# Designing a Minibinder Against a Bacterial Nucleotidyltransferase Domain

The target is a nucleotidyltransferase domain-containing protein from Bacteroidales, and the binder is a minibinder of 84 residues. All structures and effects below are computed by a prediction model, not measured, and real binding may differ.

Target sequence: MSTGLSELHVNILKTLCRHYPEIESIVLFCSRAKGCAKQGSDIDIAIKGAHVSLDTIMHLCSELEESTLPFFVDVLHYDTIKNHALQEHIGNVGITL

Starting design: MSRLKIALRLAVRRALARILFGDGYDLKGIDKAEFAKKLSEAKDEAVRRKLVEILKKDYPDLYRELEEPEKEISKAMDKMIDAQ

Folding the sequences together gives this model.
């Protein structure tokens, strides 16, 4: 499953997430069902980790927005997604970094 | 950066995306260089007033936590412009 992200962009994501030891893994996915045929501009990340907090998400979002990534992405906490269809979708089609 | 300042910055950026690109737009996937260009072209009081209105309406808990909301929101926008 291709995300359209370069190896450089993937390395940026990994580096920023390593600042938060509570993050156990990072999953890239496309959140728009019909728009996923477009470029990687619709990519989101879901992070896994039982100890990931709202503070973790907020700080990571801020770092991603200020990073050299050329576009903005959203961050979800996989473990607490209440929409079971979305959680299953991410688990089935997401690309674990 | 404090939790409140981070929350304000994230909210301001999302509200600006709606003002600059349209109400149906969300921030994710927007080209950061294009966002910066539109932001630099829209430095007027009408944008600042609409930004305050959006935060008051759509982020009411955050708005209530700010001591001087209109000043703090405008300052957050200014910092984004200056960081470009």
């Amino acid at each position: 499953m291709s995300t359209g992200l370069s190896e450089l962009h993937v390395n940026i994501l990994k580096t920023l997430c390593r600042h938060y030891p509570e993050i156990e893994s990072i999953v890239l996915f496309c959140s728009r069902a019909k728009g996923c045929a477009k470029q990687g501009s619709d990519i989101d990340i879901a992070i896994k980790g039982a100890h990931v907090s709202l503070d973790t998400i907020m700080h990571l979002c801020s770092e991603l927005e200020e990073s050299t990534l050329p576009f903005f992405v959203d961050v979800l906490h996989y473990d607490t997604i209440k929409n079971h269809a979305l959680q299953e979708h991410i688990g089935n089609v997401g690309i674990t970094l | 950066m404090s939790r409140l300042k981070i929350a304000l910055r994230l909210a301001v950026r999302r509200a600006l995306a709606r003002i600059l690109f349209g109400d149906g737009y969300d921030l994710k996937g927007i080209d950061k260089a294009e966002f910066a260009k539109k932001l630099s072209e829209a430095k007027d009081e009408a944008v600042r007033r609409k930004l305050v209105e959006i935060l008051k309406k759509d982020y009411p808990d955050l708005y209530r936590e700010l001591e001087e909301p209109e000043k703090e929101i405008s300052k957050a926008m200014d910092k984004m412009i200056d960081a470009q």

The starting design meets the target through its first helix, the loop after it, and the start of its second helix. On helix 1, binder residues I6 and L10 rest against target helix residues M58, H59 and C61. Around them sit arginines: R3 pairs with target D55, R9 with E66, R13 with E65 and R14 with D74. In the loop, binder L27 sits against target F72, K28 forms a salt bridge with D44, and the backbones of G29 and I30 hydrogen-bond with the backbone of F72. At the start of helix 2, the K32 side chain hydrogen-bonds to the backbone of target L64, E65, S67 and L69, while F35 also covers F72.

Each variant below is compared with the best design so far, which at first is this one.

## 1. D26A

This change swaps a charged aspartate for a small alanine in the loop after helix 1. The variant is predicted to improve binding by a wide margin, so A26 is carried forward. Neither residue makes a steady contact with the target. Nearby, binder L10 now also touches M58, and I30 settles against F72. Removing a negative charge may help a binder that faces many target acids, though the contacts do not prove it.

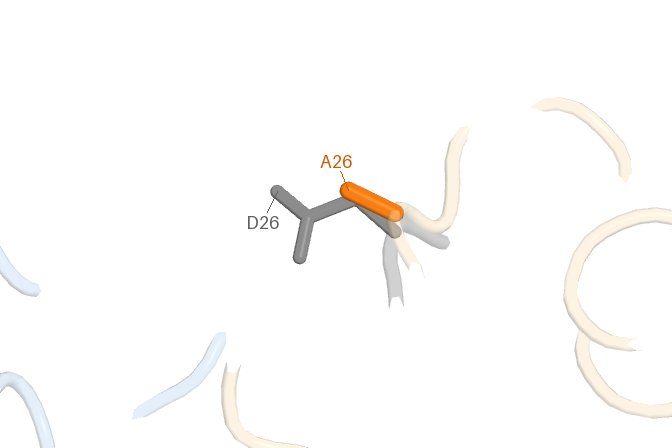
Close-up of D26A, with the old side chain gray and the new one orange; target residues would be blue, but none is close enough to be drawn. Dashes in these pictures mark polar contacts in a single prediction; only those that persist from model to model count as bonds in the text.

## 2. L10G

Here the leucine at position 10, in the middle of helix 1, becomes glycine. The variant falls far behind in the prediction, and L10 is kept. Leucine lies against target M58 and C61; glycine has no side chain to do so and makes no steady contact. Two salt bridges elsewhere also vanish, R14 with E65 and K28 with D42. The likely reason is the lost greasy contact.

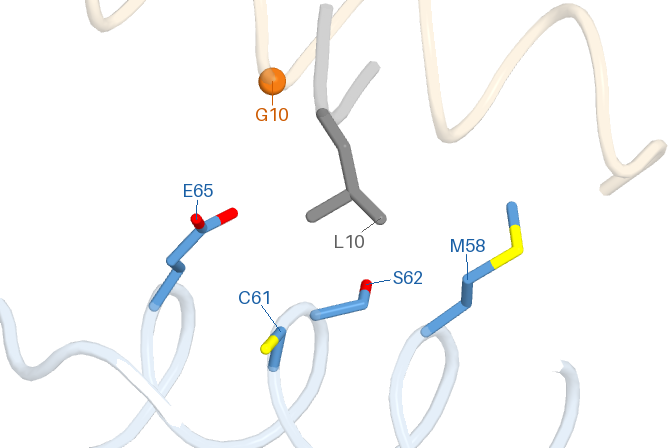
Close-up of L10G, with target residues M58, C61, S62 and E65.

## 3. D31K, Y63F, K79E

Three changes arrive together: one in the loop just before helix 2, one in helix 4 and one in helix 5. The variant outperforms the best design so far in silico, and all three are carried forward. At position 31, both the old aspartate and the new lysine only graze target P70 and F71. Positions 63 and 79 have no steady target contact before or after, and K28 loses its salt bridge with D42. Turning a negative charge positive at 31 may suit this acidic target, but nothing here separates the three changes.

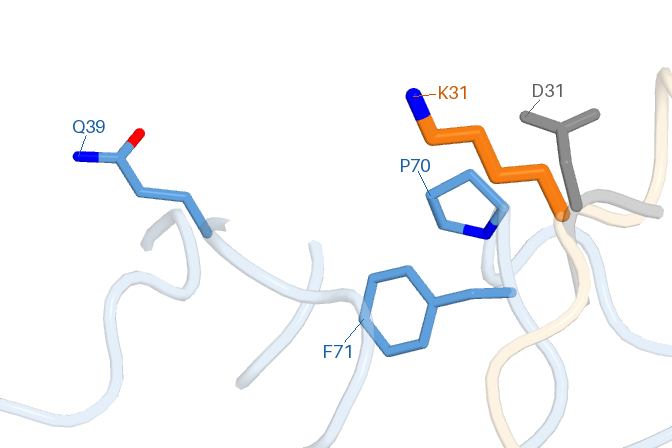
Close-up of D31K, with target residues Q39, P70 and F71.

## 4. I6S

Near the start of helix 1, isoleucine 6 becomes serine. The change is predicted to impair binding severely, and I6 stays. Isoleucine rests on target M58 and H59, whereas the model cannot place the serine reliably. A small polar side chain probably makes a poor substitute for a greasy one against M58.

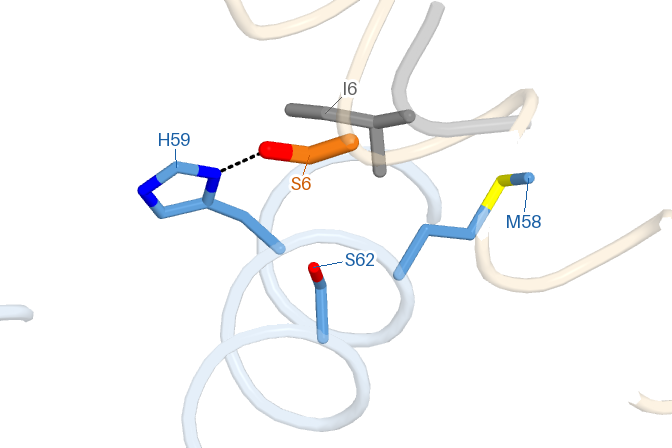
Close-up of I6S, with target residues M58, H59 and S62.

## 5. R13W, G29H, F35I

This variant changes helix 1, the loop and helix 2 at once. It underperforms badly in silico, and none of the three changes is kept. R13 forms salt bridges with target E65 and E66 and lies against F72; F35 covers F72 too, and the backbone of G29 hydrogen-bonds with that same residue. The new side chains have no reliable modelled position. Tryptophan cannot replace arginine's charge beside two glutamates, which may contribute, but the blame cannot be divided.

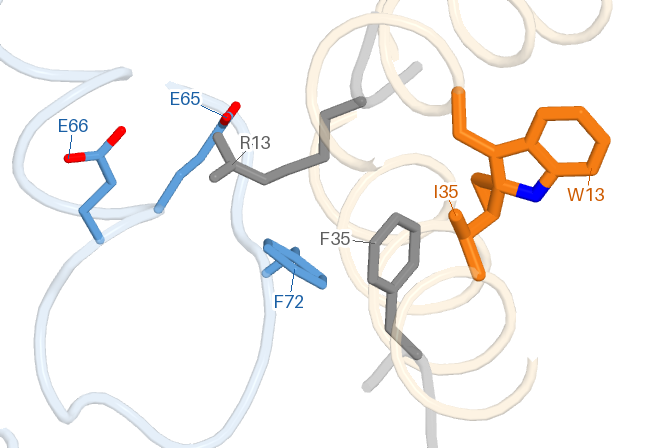
Close-up of R13W and F35I laid onto the earlier design's pose, with target residues E65, E66 and F72.

## 6. R14V

Arginine 14, toward the end of helix 1, becomes valine. The variant comes out far behind in the prediction, so R14 remains. In the best design so far, R14 forms a salt bridge with target E65. Valine makes no steady contact, and the neighboring L10 lets go of S62. Valine carries no charge, so the loss of the pairing with E65 is the probable cause.

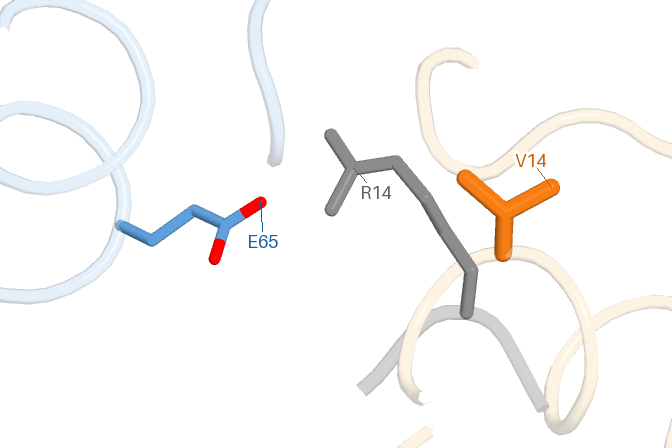
Close-up of R14V, with target residue E65.

## 7. D23E, Y25H, M80L

Two of these changes sit in the loop after helix 1 and the third in helix 5. Together they are predicted to improve binding, and all three are carried forward. Positions 23 and 25 have no steady target contact before or after. M80 has none either, while L80 grazes target E66. So slight a touch does not explain the gain, and the changes are not tested apart.

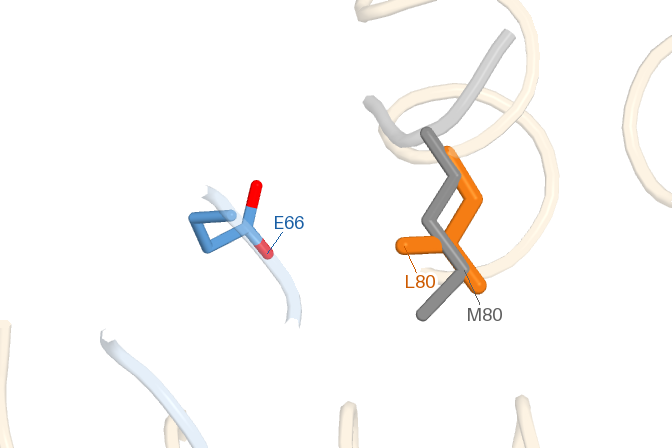
Close-up of M80L, with target residue E66.

## 8. R9F, L10I, R14E

All three changes fall on helix 1. The variant trails the best design so far by a wide margin in silico, and the original residues stay. R9 pairs with target E66, R14 pairs with E65, and L10 lies on M58 and C61. None of the replacements is placed with confidence. Glutamate at 14 would probably repel E65, but R9F and L10I may matter as well.

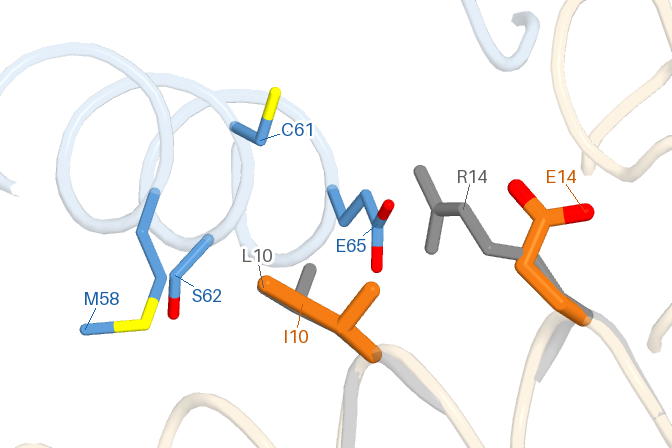
Close-up of L10I and R14E laid onto the earlier design's pose, with target residues M58, C61, S62 and E65.

## 9. R14I, I30L, K32F

The changes span helix 1, the loop and the start of helix 2. Binding is predicted to suffer heavily, and none of them is adopted. Besides the R14 salt bridge with E65, this variant puts at risk I30's contact with F72 and the many contacts of K32, whose side chain hydrogen-bonds to the backbone of L64, E65, S67 and L69. The new residues have no trustworthy pose. Phenylalanine cannot make lysine's side-chain hydrogen bonds, a plausible part of the loss.

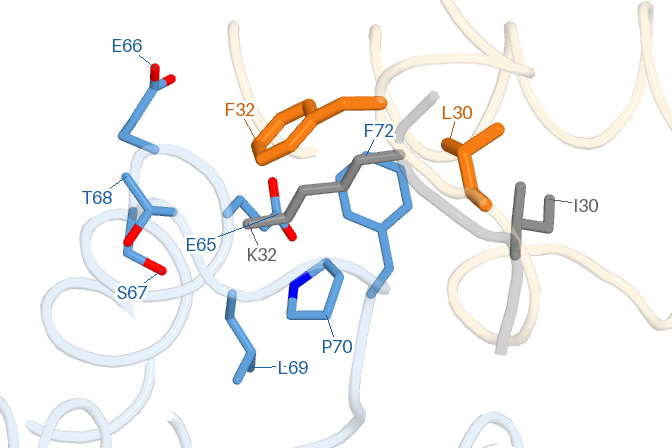
Close-up of K32F and I30L laid onto the earlier design's pose, with target residues including E65, S67, L69, P70 and F72.

## 10. R14L, K32E, F35N

Again helix 1 and helix 2 change together. This variant lands far behind in the prediction, and the best design so far is unchanged. It replaces R14, the partner of target E65; K32, which bonds to the target backbone and lies along E65 and L69 to F72; and F35, which covers F72. The model is unsure where the new side chains go. Glutamate at 32 puts a negative charge near E65, which probably hurts, though the three effects are mixed.

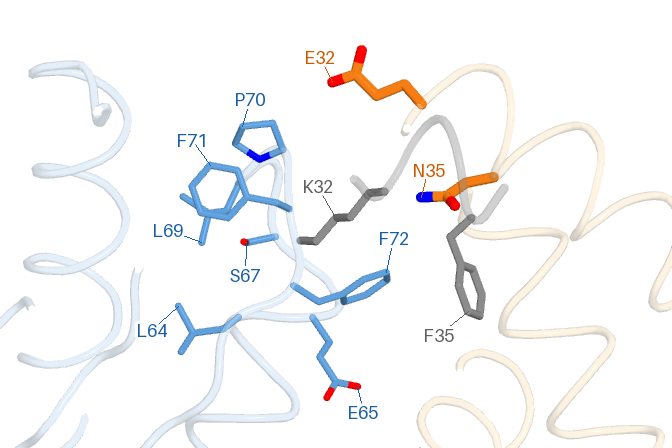
Close-up of K32E and F35N laid onto the earlier design's pose, with target residues including L64, E65, S67, L69 and F72.

## 11. E23L, G29K, K75R

Two loop positions and one in helix 5 change here. The variant is predicted to impair binding strongly, and it is set aside. Positions 23 and 75 touch nothing steadily, before or after. At 29, the glycine's backbone hydrogen bond with target F72 disappears, and the new lysine sits close to target R32. I30 loses its own backbone bond with F72, and R13 loses E66 and F72, while R3 gains a contact with D55. Repulsion between K29 and R32 is a likely contributor.

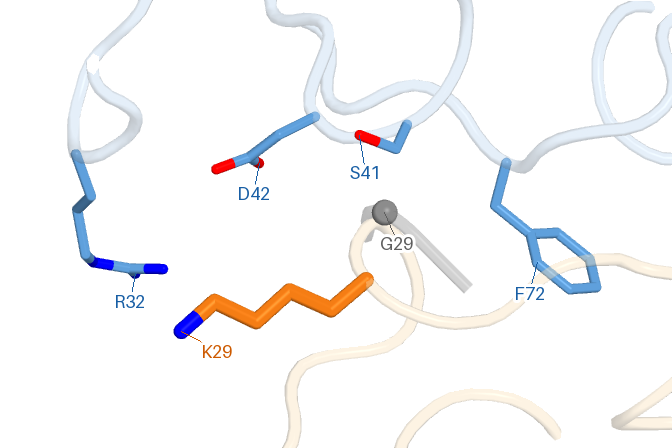
Close-up of G29K, with target residues R32, S41, D42 and F72.

## 12. L10F

Leucine 10 on helix 1 becomes phenylalanine. The variant comes out behind in the prediction, and L10 is retained. Leucine touches target M58 and C61, but phenylalanine holds neither steadily, and R3 moves from M58 to D55. The larger aromatic ring is still greasy, so size is the likelier problem.

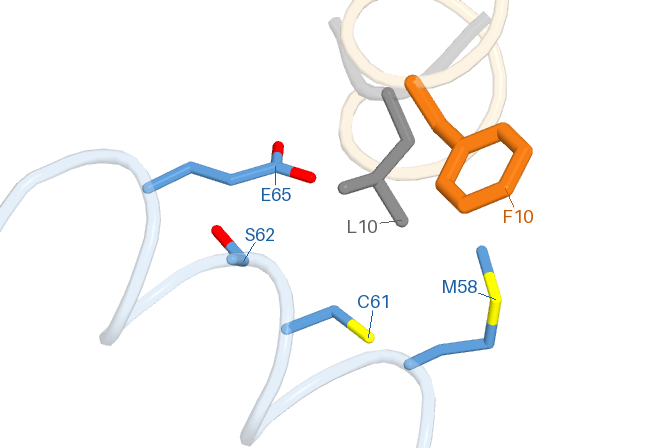
Close-up of L10F, with target residues M58, C61, S62 and E65.

## 13. A7I, K28R, I30K

One change is on helix 1 and two are in the loop. Together they underperform by a large margin in silico, and none is kept. A7 only grazes target M58. K28 hydrogen-bonds to S31 and forms a salt bridge with D44, while I30 lies on F72. The replacements are not placed reliably. A charged lysine probably suits F72 less well than isoleucine, but the other two changes cannot be cleared.

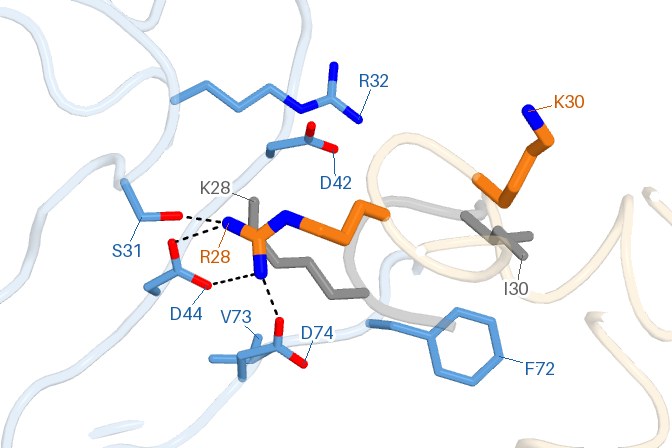
Close-up of K28R and I30K, with target residues including S31, D44, F72 and D74.

## 14. A7L, R9A, L27V

Two helix 1 positions and one loop position change. The variant is predicted to bind much less well, and the earlier residues stay. A7 grazes target M58, R9 forms a salt bridge with E66, and L27 sits against F72. No new side chain has a dependable pose. Alanine at 9 cannot pair with E66, a plausible but unisolated cause.

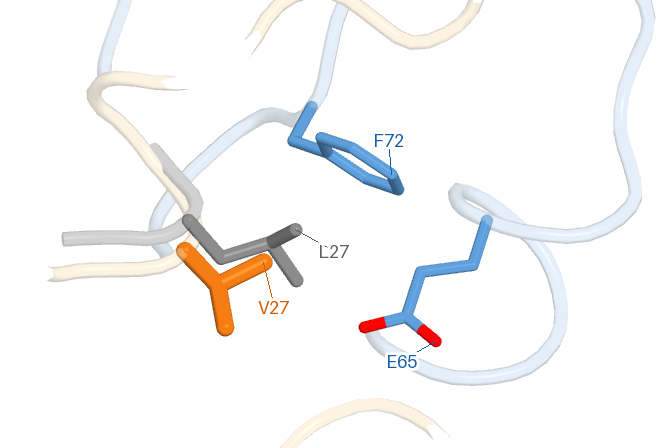
Close-up of L27V, with target residues E65 and F72.

## 15. R14L, L27I, G29F

Here helix 1 and the loop change together. The outcome is a large predicted loss, and nothing is carried forward. R14 pairs with target E65, L27 covers F72, and the G29 backbone bonds with F72. All three replacements are modelled without confidence. Uncharged leucine at 14 gives up the pairing with E65, which may explain some of the drop.

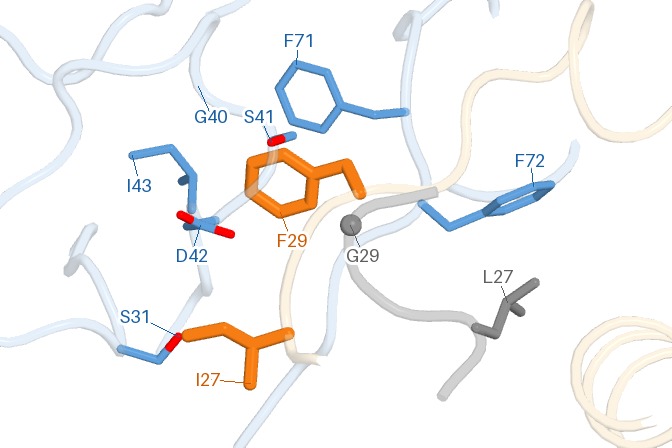
Close-up of G29F and L27I laid onto the earlier design's pose, with target residues including S41, D42, F71 and F72.

## 16. L27F

In the loop, leucine 27 becomes phenylalanine. This change underperforms in silico, and L27 stays. Phenylalanine keeps the contact with target F72 and adds E65, while R14 gains a salt bridge with D74. On contacts alone the variant looks richer, so they do not explain the result.

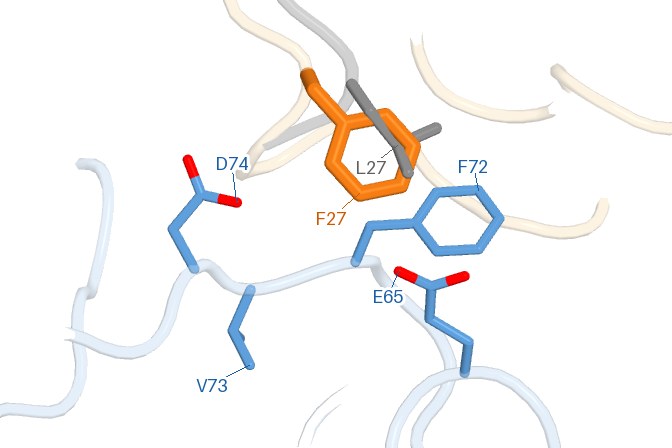
Close-up of L27F, with target residues E65, F72, V73 and D74.

## 17. L27I, K31P, K75E

Two loop positions and one in helix 5 change. The variant drops far behind in the prediction, and it is not adopted. I27 still touches target F72, and position 75 has no steady contact either way. K31 hydrogen-bonds to Q39, but P31 merely grazes P70, and the backbone bonds of G29 and I30 with F72 are lost. Proline's side chain cannot replace lysine's hydrogen bond, a likely part of the loss.

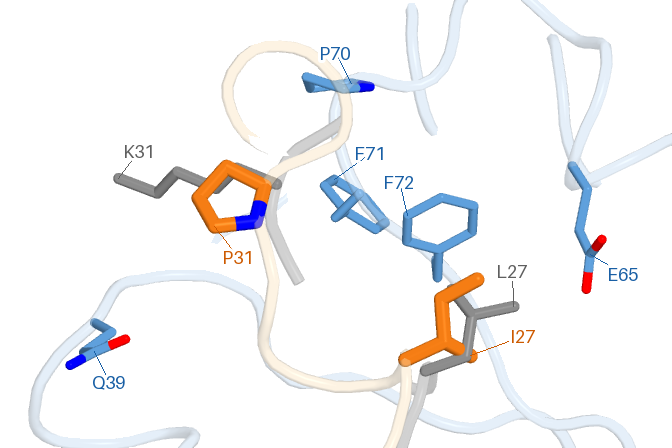
Close-up of K31P and L27I, with target residues Q39, E65, P70, F71 and F72.

## 18. L27Y, K28M, F35Y

The last two loop contacts before G29 change along with F35 on helix 2. Binding is predicted to be much weaker, and the best design so far stands. Y27 keeps target F72 and adds a hydrogen bond to E65; Y35 also stays on F72, and L10 gains E65. M28, however, loses the hydrogen bond to S31 and the salt bridge with D44. Methionine has no charge to offer D44, which may outweigh the gains.

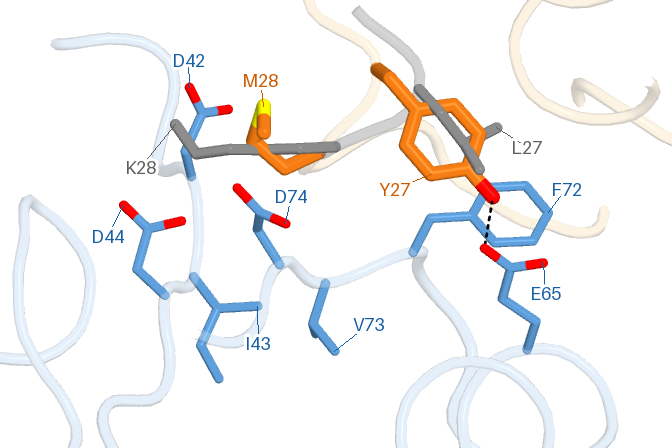
Close-up of K28M and L27Y, with target residues including D42, D44, E65, F72 and D74.

## The Final Design

The overall best is the design reached with variant 7. It carries D23E, Y25H, D26A, D31K, Y63F, K79E and M80L, and is predicted to bind far better than the starting design.

Final design: MSRLKIALRLAVRRALARILFGEGHALKGIKKAEFAKKLSEAKDEAVRRKLVEILKKDYPDLFRELEEPEKEISKAMDELIDAQ

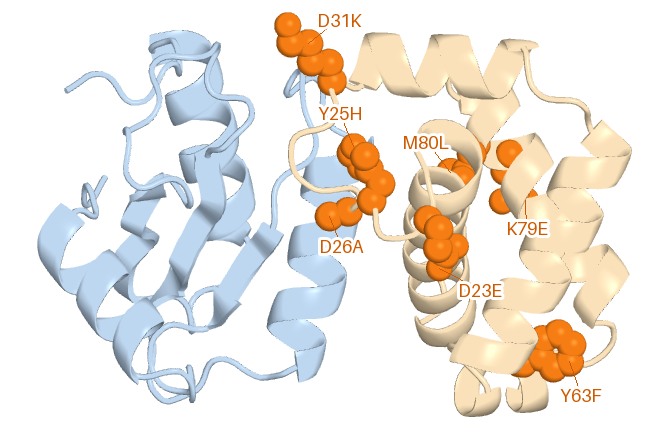
The whole final complex, target pale blue and binder pale orange, with the side chains that differ from the start as orange spheres.

## What This Target Wants From a Binder

The predictions favor a greasy stripe on helix 1, flanked by positive charge. Position 6 calls for a greasy side chain against target M58 and H59, and position 10 for leucine against M58 and C61; glycine and phenylalanine both fare worse there. Position 14 favors arginine facing E65: valine alone is costly, and every variant with another residue there falls far behind. Arginines at 9 and 13 match E66 and E65, but they are only changed alongside other residues, so their own weight is uncertain.

In the loop, leucine at 27 is favored over phenylalanine against F72. Lysine at 28 suits D44, and glycine at 29 and isoleucine at 30 accompany the backbone bonds with F72. Lysine at 32 and phenylalanine at 35 complete the site. Every change tried at 28, 29, 30, 32 and 35 comes with a large predicted loss, but always in company, so these remain cautious preferences.

What to avoid is negative charge facing the target's acidic residues, polar or missing side chains at 6 and 10, and a positive charge at 29, near target R32. Removing the aspartate at 26 is the clearest single gain. Lysine at 31 belongs to a variant that improves, though its own share is unknown.